Nanobody variants against the nicking enzyme V.NaeI

The target is the type II nicking enzyme V.NaeI (vsr) from Lentzea aerocolonigenes.

Target sequence: MSDKSSRAAARARAHASGTYPAPLNAGRSRNMQANRRSGTKPEAALRSALFKLGYRYRKDFLLRLGDGVKVKPDIVFTARKVAVFIDGCFWHVCPDHGRQPTTNEWYWSPKLRRNVERDRTVNQSLTNAGWRVLRVWEHEELQDAVAAVVDTLHHLEHGFDTSAED

Starting nanobody sequence: DVQLVESGGGLVQAGGSLRLSCAASGFTFTEQWMLWGRQAPGKGREWVSDISGSGGSTYYASSVKGRFTISRDNAKNTLYLQMNNLKPEDTALYYCVKDTYYGKTYEDSWGQGTQVTVSS

Predicted complex (target, then binder):
Amino acid sequence: MSDKSSRAAARARAHASGTYPAPLNAGRSRNMQANRRSGTKPEAALRSALFKLGYRYRKDFLLRLGDGVKVKPDIVFTARKVAVFIDGCFWHVCPDHGRQPTTNEWYWSPKLRRNVERDRTVNQSLTNAGWRVLRVWEHEELQDAVAAVVDTLHHLEHGFDTSAED
Amino acid sequence: DVQLVESGGGLVQAGGSLRLSCAASGFTFTEQWMLWGRQAPGKGREWVSDISGSGGSTYYASSVKGRFTISRDNAKNTLYLQMNNLKPEDTALYYCVKDTYYGKTYEDSWGQGTQVTVSS
Repeated sequence: MSDKSSRAAARARAHASGTYPAPLNAGRSRNMQANRRSGTKPEAALRSALFKLGYRYRKDFLLRLGDGVKVKPDIVFTARKVAVFIDGCFWHVCPDHGRQPTTNEWYWSPKLRRNVERDRTVNQSLTNAGWRVLRVWEHEELQDAVAAVVDTLHHLEHGFDTSAED
Repeated sequence: DVQLVESGGGLVQAGGSLRLSCAASGFTFTEQWMLWGRQAPGKGREWVSDISGSGGSTYYASSVKGRFTISRDNAKNTLYLQMNNLKPEDTALYYCVKDTYYGKTYEDSWGQGTQVTVSS
């Protein structure tokens, strides 16, 4: 009972962190697992798609956060303070495709753990500085990634009305 | 030109203590996670401990937890490893390691190492 059950729990945990979006619907989550693609780098594809839709952003913009933390999000909307990261499945231990390394485990296991911990710290530091953080897995379909970015930008425009209750 | 120079190794009896130091230059020390790694004779390399740039987060391999303490002095650009209650299995070449975290760059820099030998 099984690898699939364990992955579902890991996926739920990643979503519950609040920085990885839920799939647009349950069927899409299952389809996205099947839709592994190679070729064009995900960040270049996402940037191009957003640019064609009329969005303007900074790429590889260095953000200096307090406590010595520095980060370069893949896409930065400076006016709206939105930082978008496209996370490689290996480097960030994706729930669907993350693997324990079989070669040089002594090196990779703690490094991957540090990457996950730094992701959490970076997310918190950005949030504390007033940024909205969106993390998108490299395995996601391009149009779903675009939709997640657009939705995040729209939620900032509308979410302040909602968050006034909190 | 990142430079990492370890020192403080030596021969010590089981139960003894040593403090390793690593002098770092060529980068902004306070911005980087730093690590200690080690390699025992005839074995693969092993991660020992790491510490965040500020020193606020520390992590240890289970084999050394409670006996080793990682620390840093950001004013002196120096990383430390206090090793107490040393055991023969701690015998290894110990490496200071800089862990890089900018954008998509994950390349690490390694020092030459300092030998620790624990006699039974």

Every structure and every effect on binding described here comes from computation, not experiment.

1. Q: With each chain numbered sequentially, what does D50Q/G53Q in the binder's CDR2 do?

A: The pair is predicted to be neutral, so the starting design remains the parent sequence. Binder D50 forms salt bridges with target R113 and R114, whereas uncharged Q50 only hydrogen-bonds to R114. Position 53 makes no lasting contact before or after. The binder shifts, losing contact with target K70 and adding contacts with W106 and Y107, which may offset the lost salt bridges.

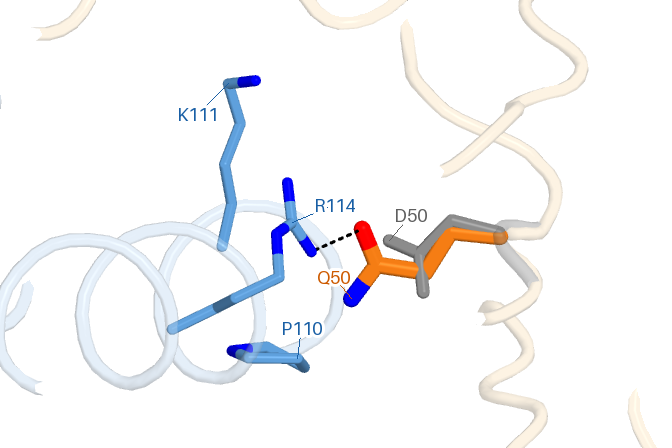
D50Q with the old binder laid onto the new pose, showing the old side chain in gray, the new in orange, and target P110, K111 and R114 in blue. Only one of the repeated predictions is pictured each time, with dashes for its possible hydrogen bonds; the description keeps to bonds found in a majority of the models.

2. Q: How does L35Y/G53Y, with a tyrosine each in CDR1 and CDR2, fare?

A: The modelled interaction gets stronger, and this mutant becomes the parent sequence. Binder Y35 lies against target R114, as the leucine did. Y53 reaches target V69 and T121, where glycine had no side chain to offer. That added packing is a plausible cause, but neither replacement is tested alone.

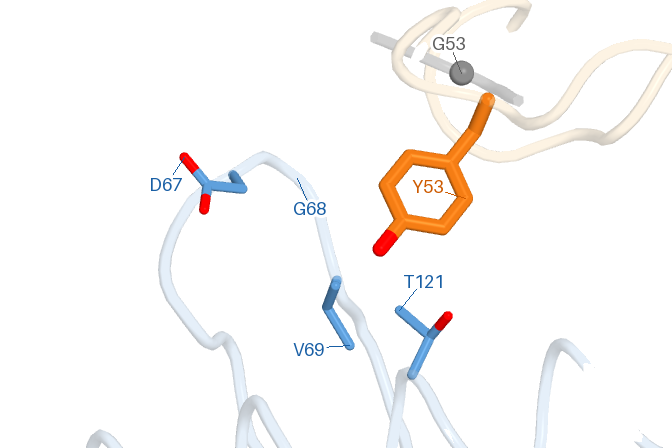
G53Y beside target D67, G68, V69 and T121.

3. Q: What happens with Y35L/T100W, spanning CDR1 and CDR3?

A: It is predicted to be severely damaging and is dropped. In the parent sequence, Y35 rests on target R114 and the T100 backbone hydrogen-bonds to target K111, but the mutant cannot be placed reliably. Since the starting design accommodates L35, the bulky tryptophan is the likelier cause, though this is not isolated.

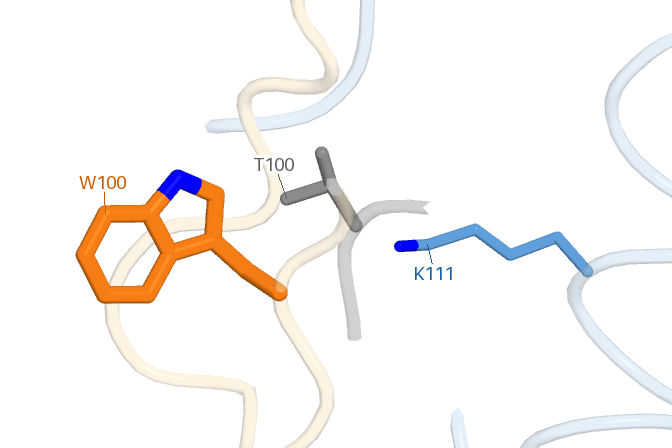
T100W shown with target K111.

4. Q: What follows from W33Q in CDR1?

A: The replacement is predicted to be tolerated, and the parent sequence stays. Binder W33 spreads over target R114, E117 and R118. The slimmer glutamine still touches both arginines and adds a hydrogen bond to the R114 backbone, perhaps making up for the missing ring.

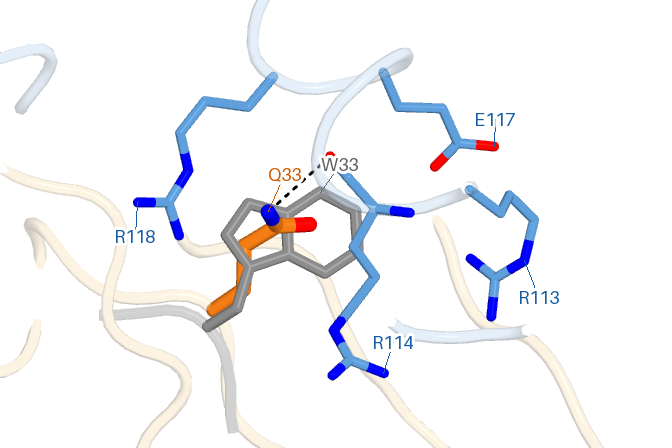
W33Q facing target R113, R114, E117 and R118.

5. Q: How does D50E, a longer acid in CDR2, compare?

A: It ranks far worse, so D50 stays. Aspartate pairs with target R113 and R114, while glutamate yields no trustworthy model of the complex. Charge alone is evidently not enough, yet the similarly long glutamine is tolerated in mutant 1. One inference is that a charge here must be placed precisely.

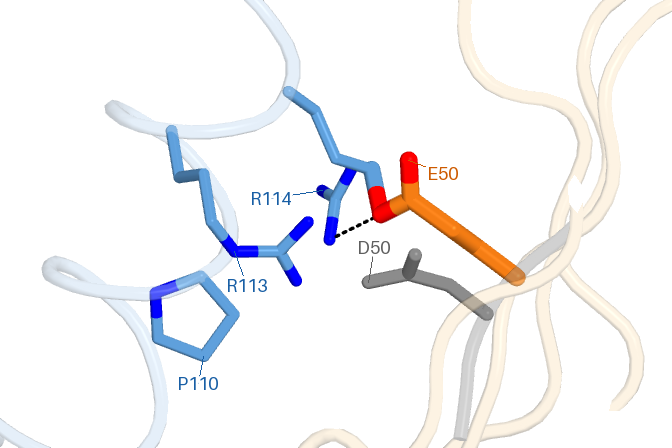
D50E with target P110, R113 and R114.

6. Q: What is the effect of W33Y/Y102E, in CDR1 and CDR3?

A: The pair is predicted to be beneficial, and both replacements carry forward. Binder Y33 keeps an aromatic ring against target R114 and R118, and hydrogen-bonds to E117, which tryptophan only touched. Binder Y102 leaned on target H92, while E102 has no consistent partner in this model. The new hydrogen bond may help, but the credit cannot be divided.

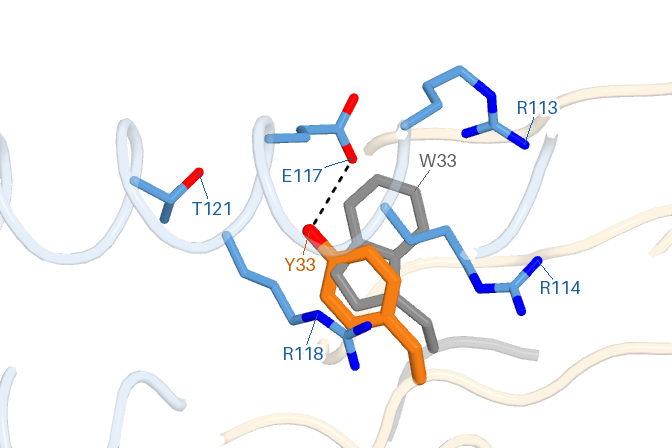
W33Y alongside target R113, R114, E117, R118 and T121.

7. Q: Where does G103L in CDR3 rank?

A: It ranks about level with the parent sequence and is not kept. Glycine has no persistent contact here, whereas leucine meets target D87 and W91. Elsewhere, binder Y101 gains contact with target D119, but binder E31 loses its salt bridge to target R64, so the changes may cancel.

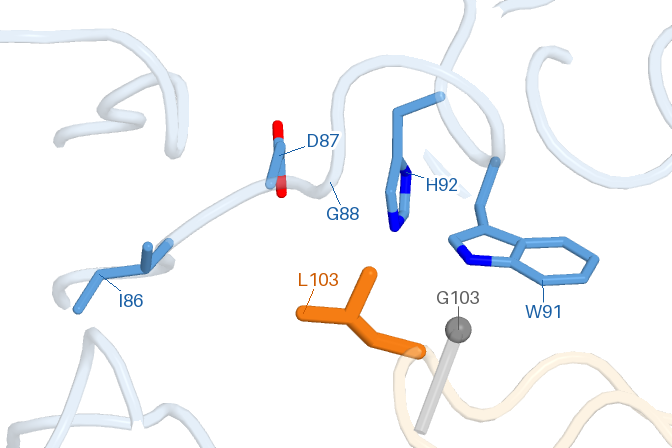
G103L near target I86, D87, G88, W91 and H92.

8. Q: What does K104H in CDR3 change?

A: The modelled interaction is about as strong as before, and the parent sequence stands. Binder K104 forms a salt bridge with target D74 and a hydrogen bond to the I86 backbone. Histidine instead sits against target K4 and W91, with its backbone bonding to Y107, apparently an even trade.

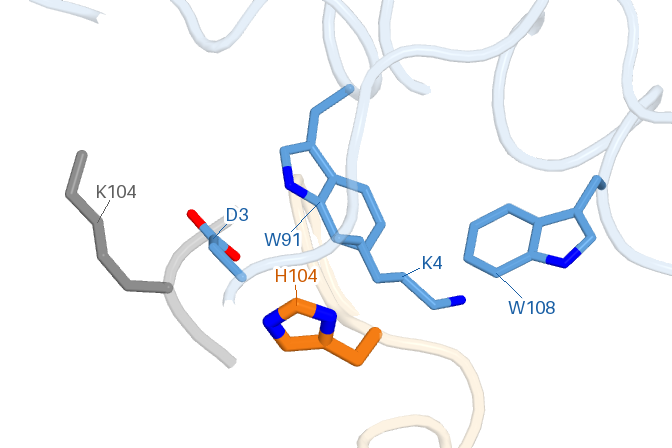
K104H with target D3, K4, W91 and W108, the old binder overlaid on the new pose.

9. Q: And K104G, which removes that side chain?

A: It is predicted to be neutral and is not adopted. The links to target D74 and I86 disappear, and glycine merely grazes W91. Binder E102 gains a hydrogen bond to target H92 but nears the like-charged D87. The lysine's salt bridge seems dispensable.

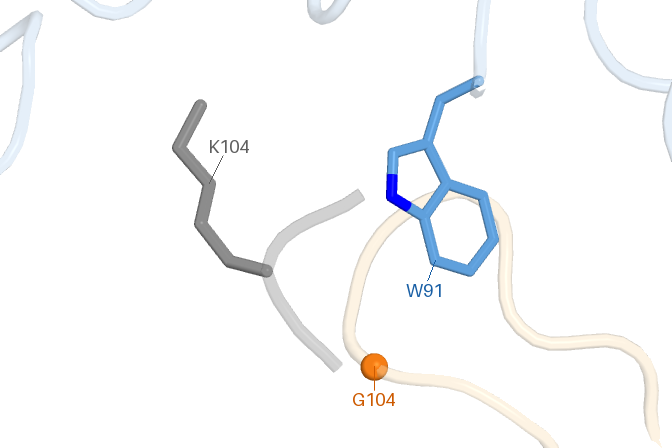
K104G and target W91, with the old binder superposed on the new pose.

10. Q: How does K104S, with a small polar side chain, do?

A: Serine is predicted to be advantageous and enters the parent sequence. It gives up the lysine's bonds to target D74 and I86 without finding a stable partner in this model. The contacts do not explain the gain, and losing lysine cannot be the whole reason, since histidine and glycine bring no improvement.

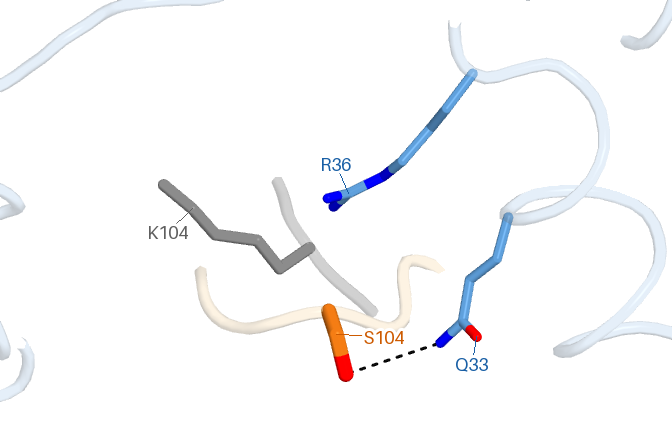
K104S with target Q33 and R36, the old binder aligned to the new pose.

11. Q: What comes of Q32Y in CDR1?

A: The mutant ranks better and becomes the parent sequence. Binder Q32 only brushes target K70, whereas Y32 hydrogen-bonds to it. The longer, stiffer tyrosine probably holds a polar group within easier reach of the lysine.

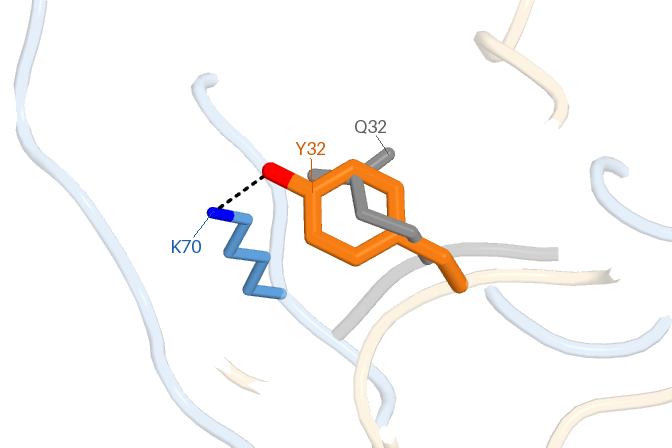
Q32Y next to target K70.

12. Q: What does reversing a CDR3 charge with E102R do?

A: The modelled interaction gets weaker, so E102 stays. In the current parent sequence, E102 nestles against target W91 and H92 and hydrogen-bonds to H92 and, through its backbone, N115. Arginine gains salt bridges to target D74 and D87 but approaches the positive R135. Binder G103 and S104 also lose backbone hydrogen bonds to the target helix bearing Y107 and K111. Repulsion and a disturbed loop may outweigh the new pairs.

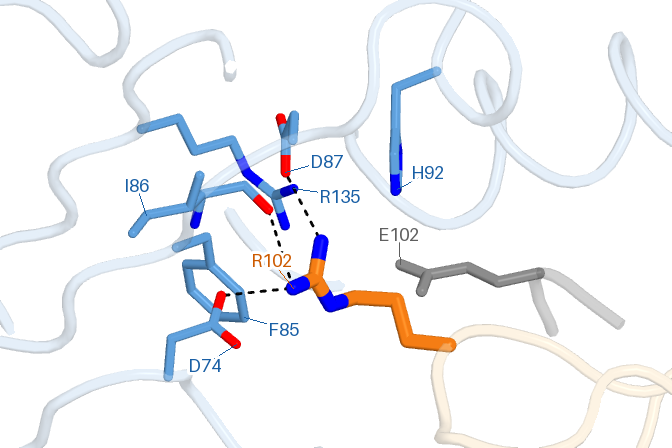
E102R among target D74, F85, I86, D87, H92 and R135, the old binder overlaid on the new pose.

13. Q: How does D99E in CDR3 turn out?

A: It is predicted to be strongly deleterious and is discarded. Binder D99 forms salt bridges with target K111, R114 and R118. Glutamate keeps the arginines but loses K111, and binder E31 loses contacts with target R64, G68 and K70. The extra methylene probably fits this basic cluster poorly and unsettles the wider interface.

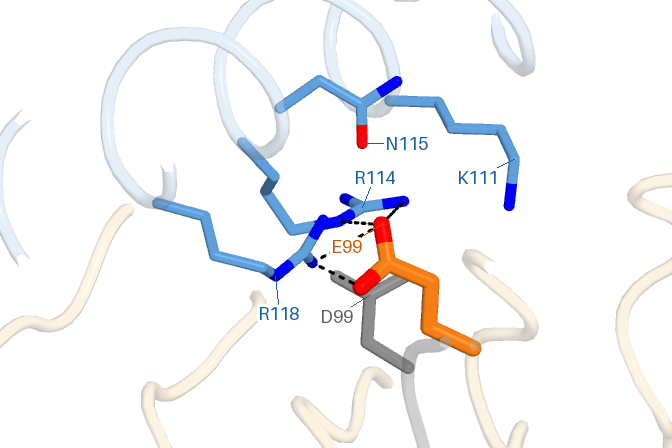
D99E amid target K111, R114, N115 and R118.

14. Q: What about E31D, a shorter acid in CDR1?

A: This mutant ranks worse, and E31 is retained. Glutamate pairs with target R64 and K70 and touches G68, while aspartate holds only K70, presumably for lack of reach. Binder Y53 also loses packing against target G68 and R118.

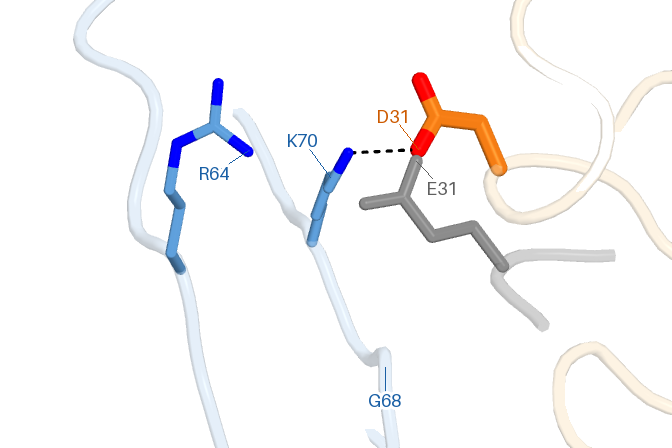
E31D by target R64, G68 and K70.

The best design overall is mutant 11, which carries Q32Y/W33Y/L35Y/G53Y/Y102E/K104S. It ranks far better than the start, and its interface is predicted with confidence.

Final sequence: DVQLVESGGGLVQAGGSLRLSCAASGFTFTEYYMYWGRQAPGKGREWVSDISYSGGSTYYASSVKGRFTISRDNAKNTLYLQMNNLKPEDTALYYCVKDTYEGSTYEDSWGQGTQVTVSS

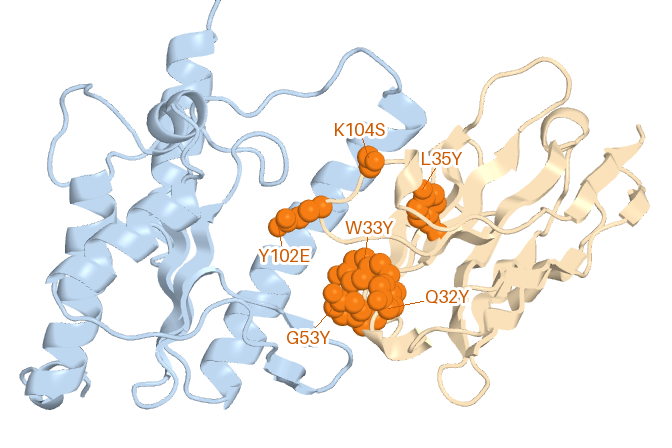
The final complex, with the target in pale blue, the binder in pale orange and side chains that differ from the start as orange spheres.

The predictions favor acids whose length matches the target's basic patches. Binder D50 serves target R113 and R114, binder D99 serves target K111, R114 and R118, and the longer binder E31 spans target R64 and K70.

Around these, the models favor tyrosines, which can both pack and hydrogen-bond. Binder Y33, Y35, Y59 and Y101 line the target helix from R113 to D119, while binder Y53 and Y32 cover target G68 to K70. Framework R45, W47 and W110, never varied, rest on target W106 and P110.

In CDR3, the preferred combination is E102 beside target W91 and H92, followed by small G103 and S104, whose backbones bond to target Y107 in the final model. The predictions argue against swapping aspartate and glutamate at binder positions 31, 50 and 99, against arginine at 102 and, less certainly, against tryptophan at 100.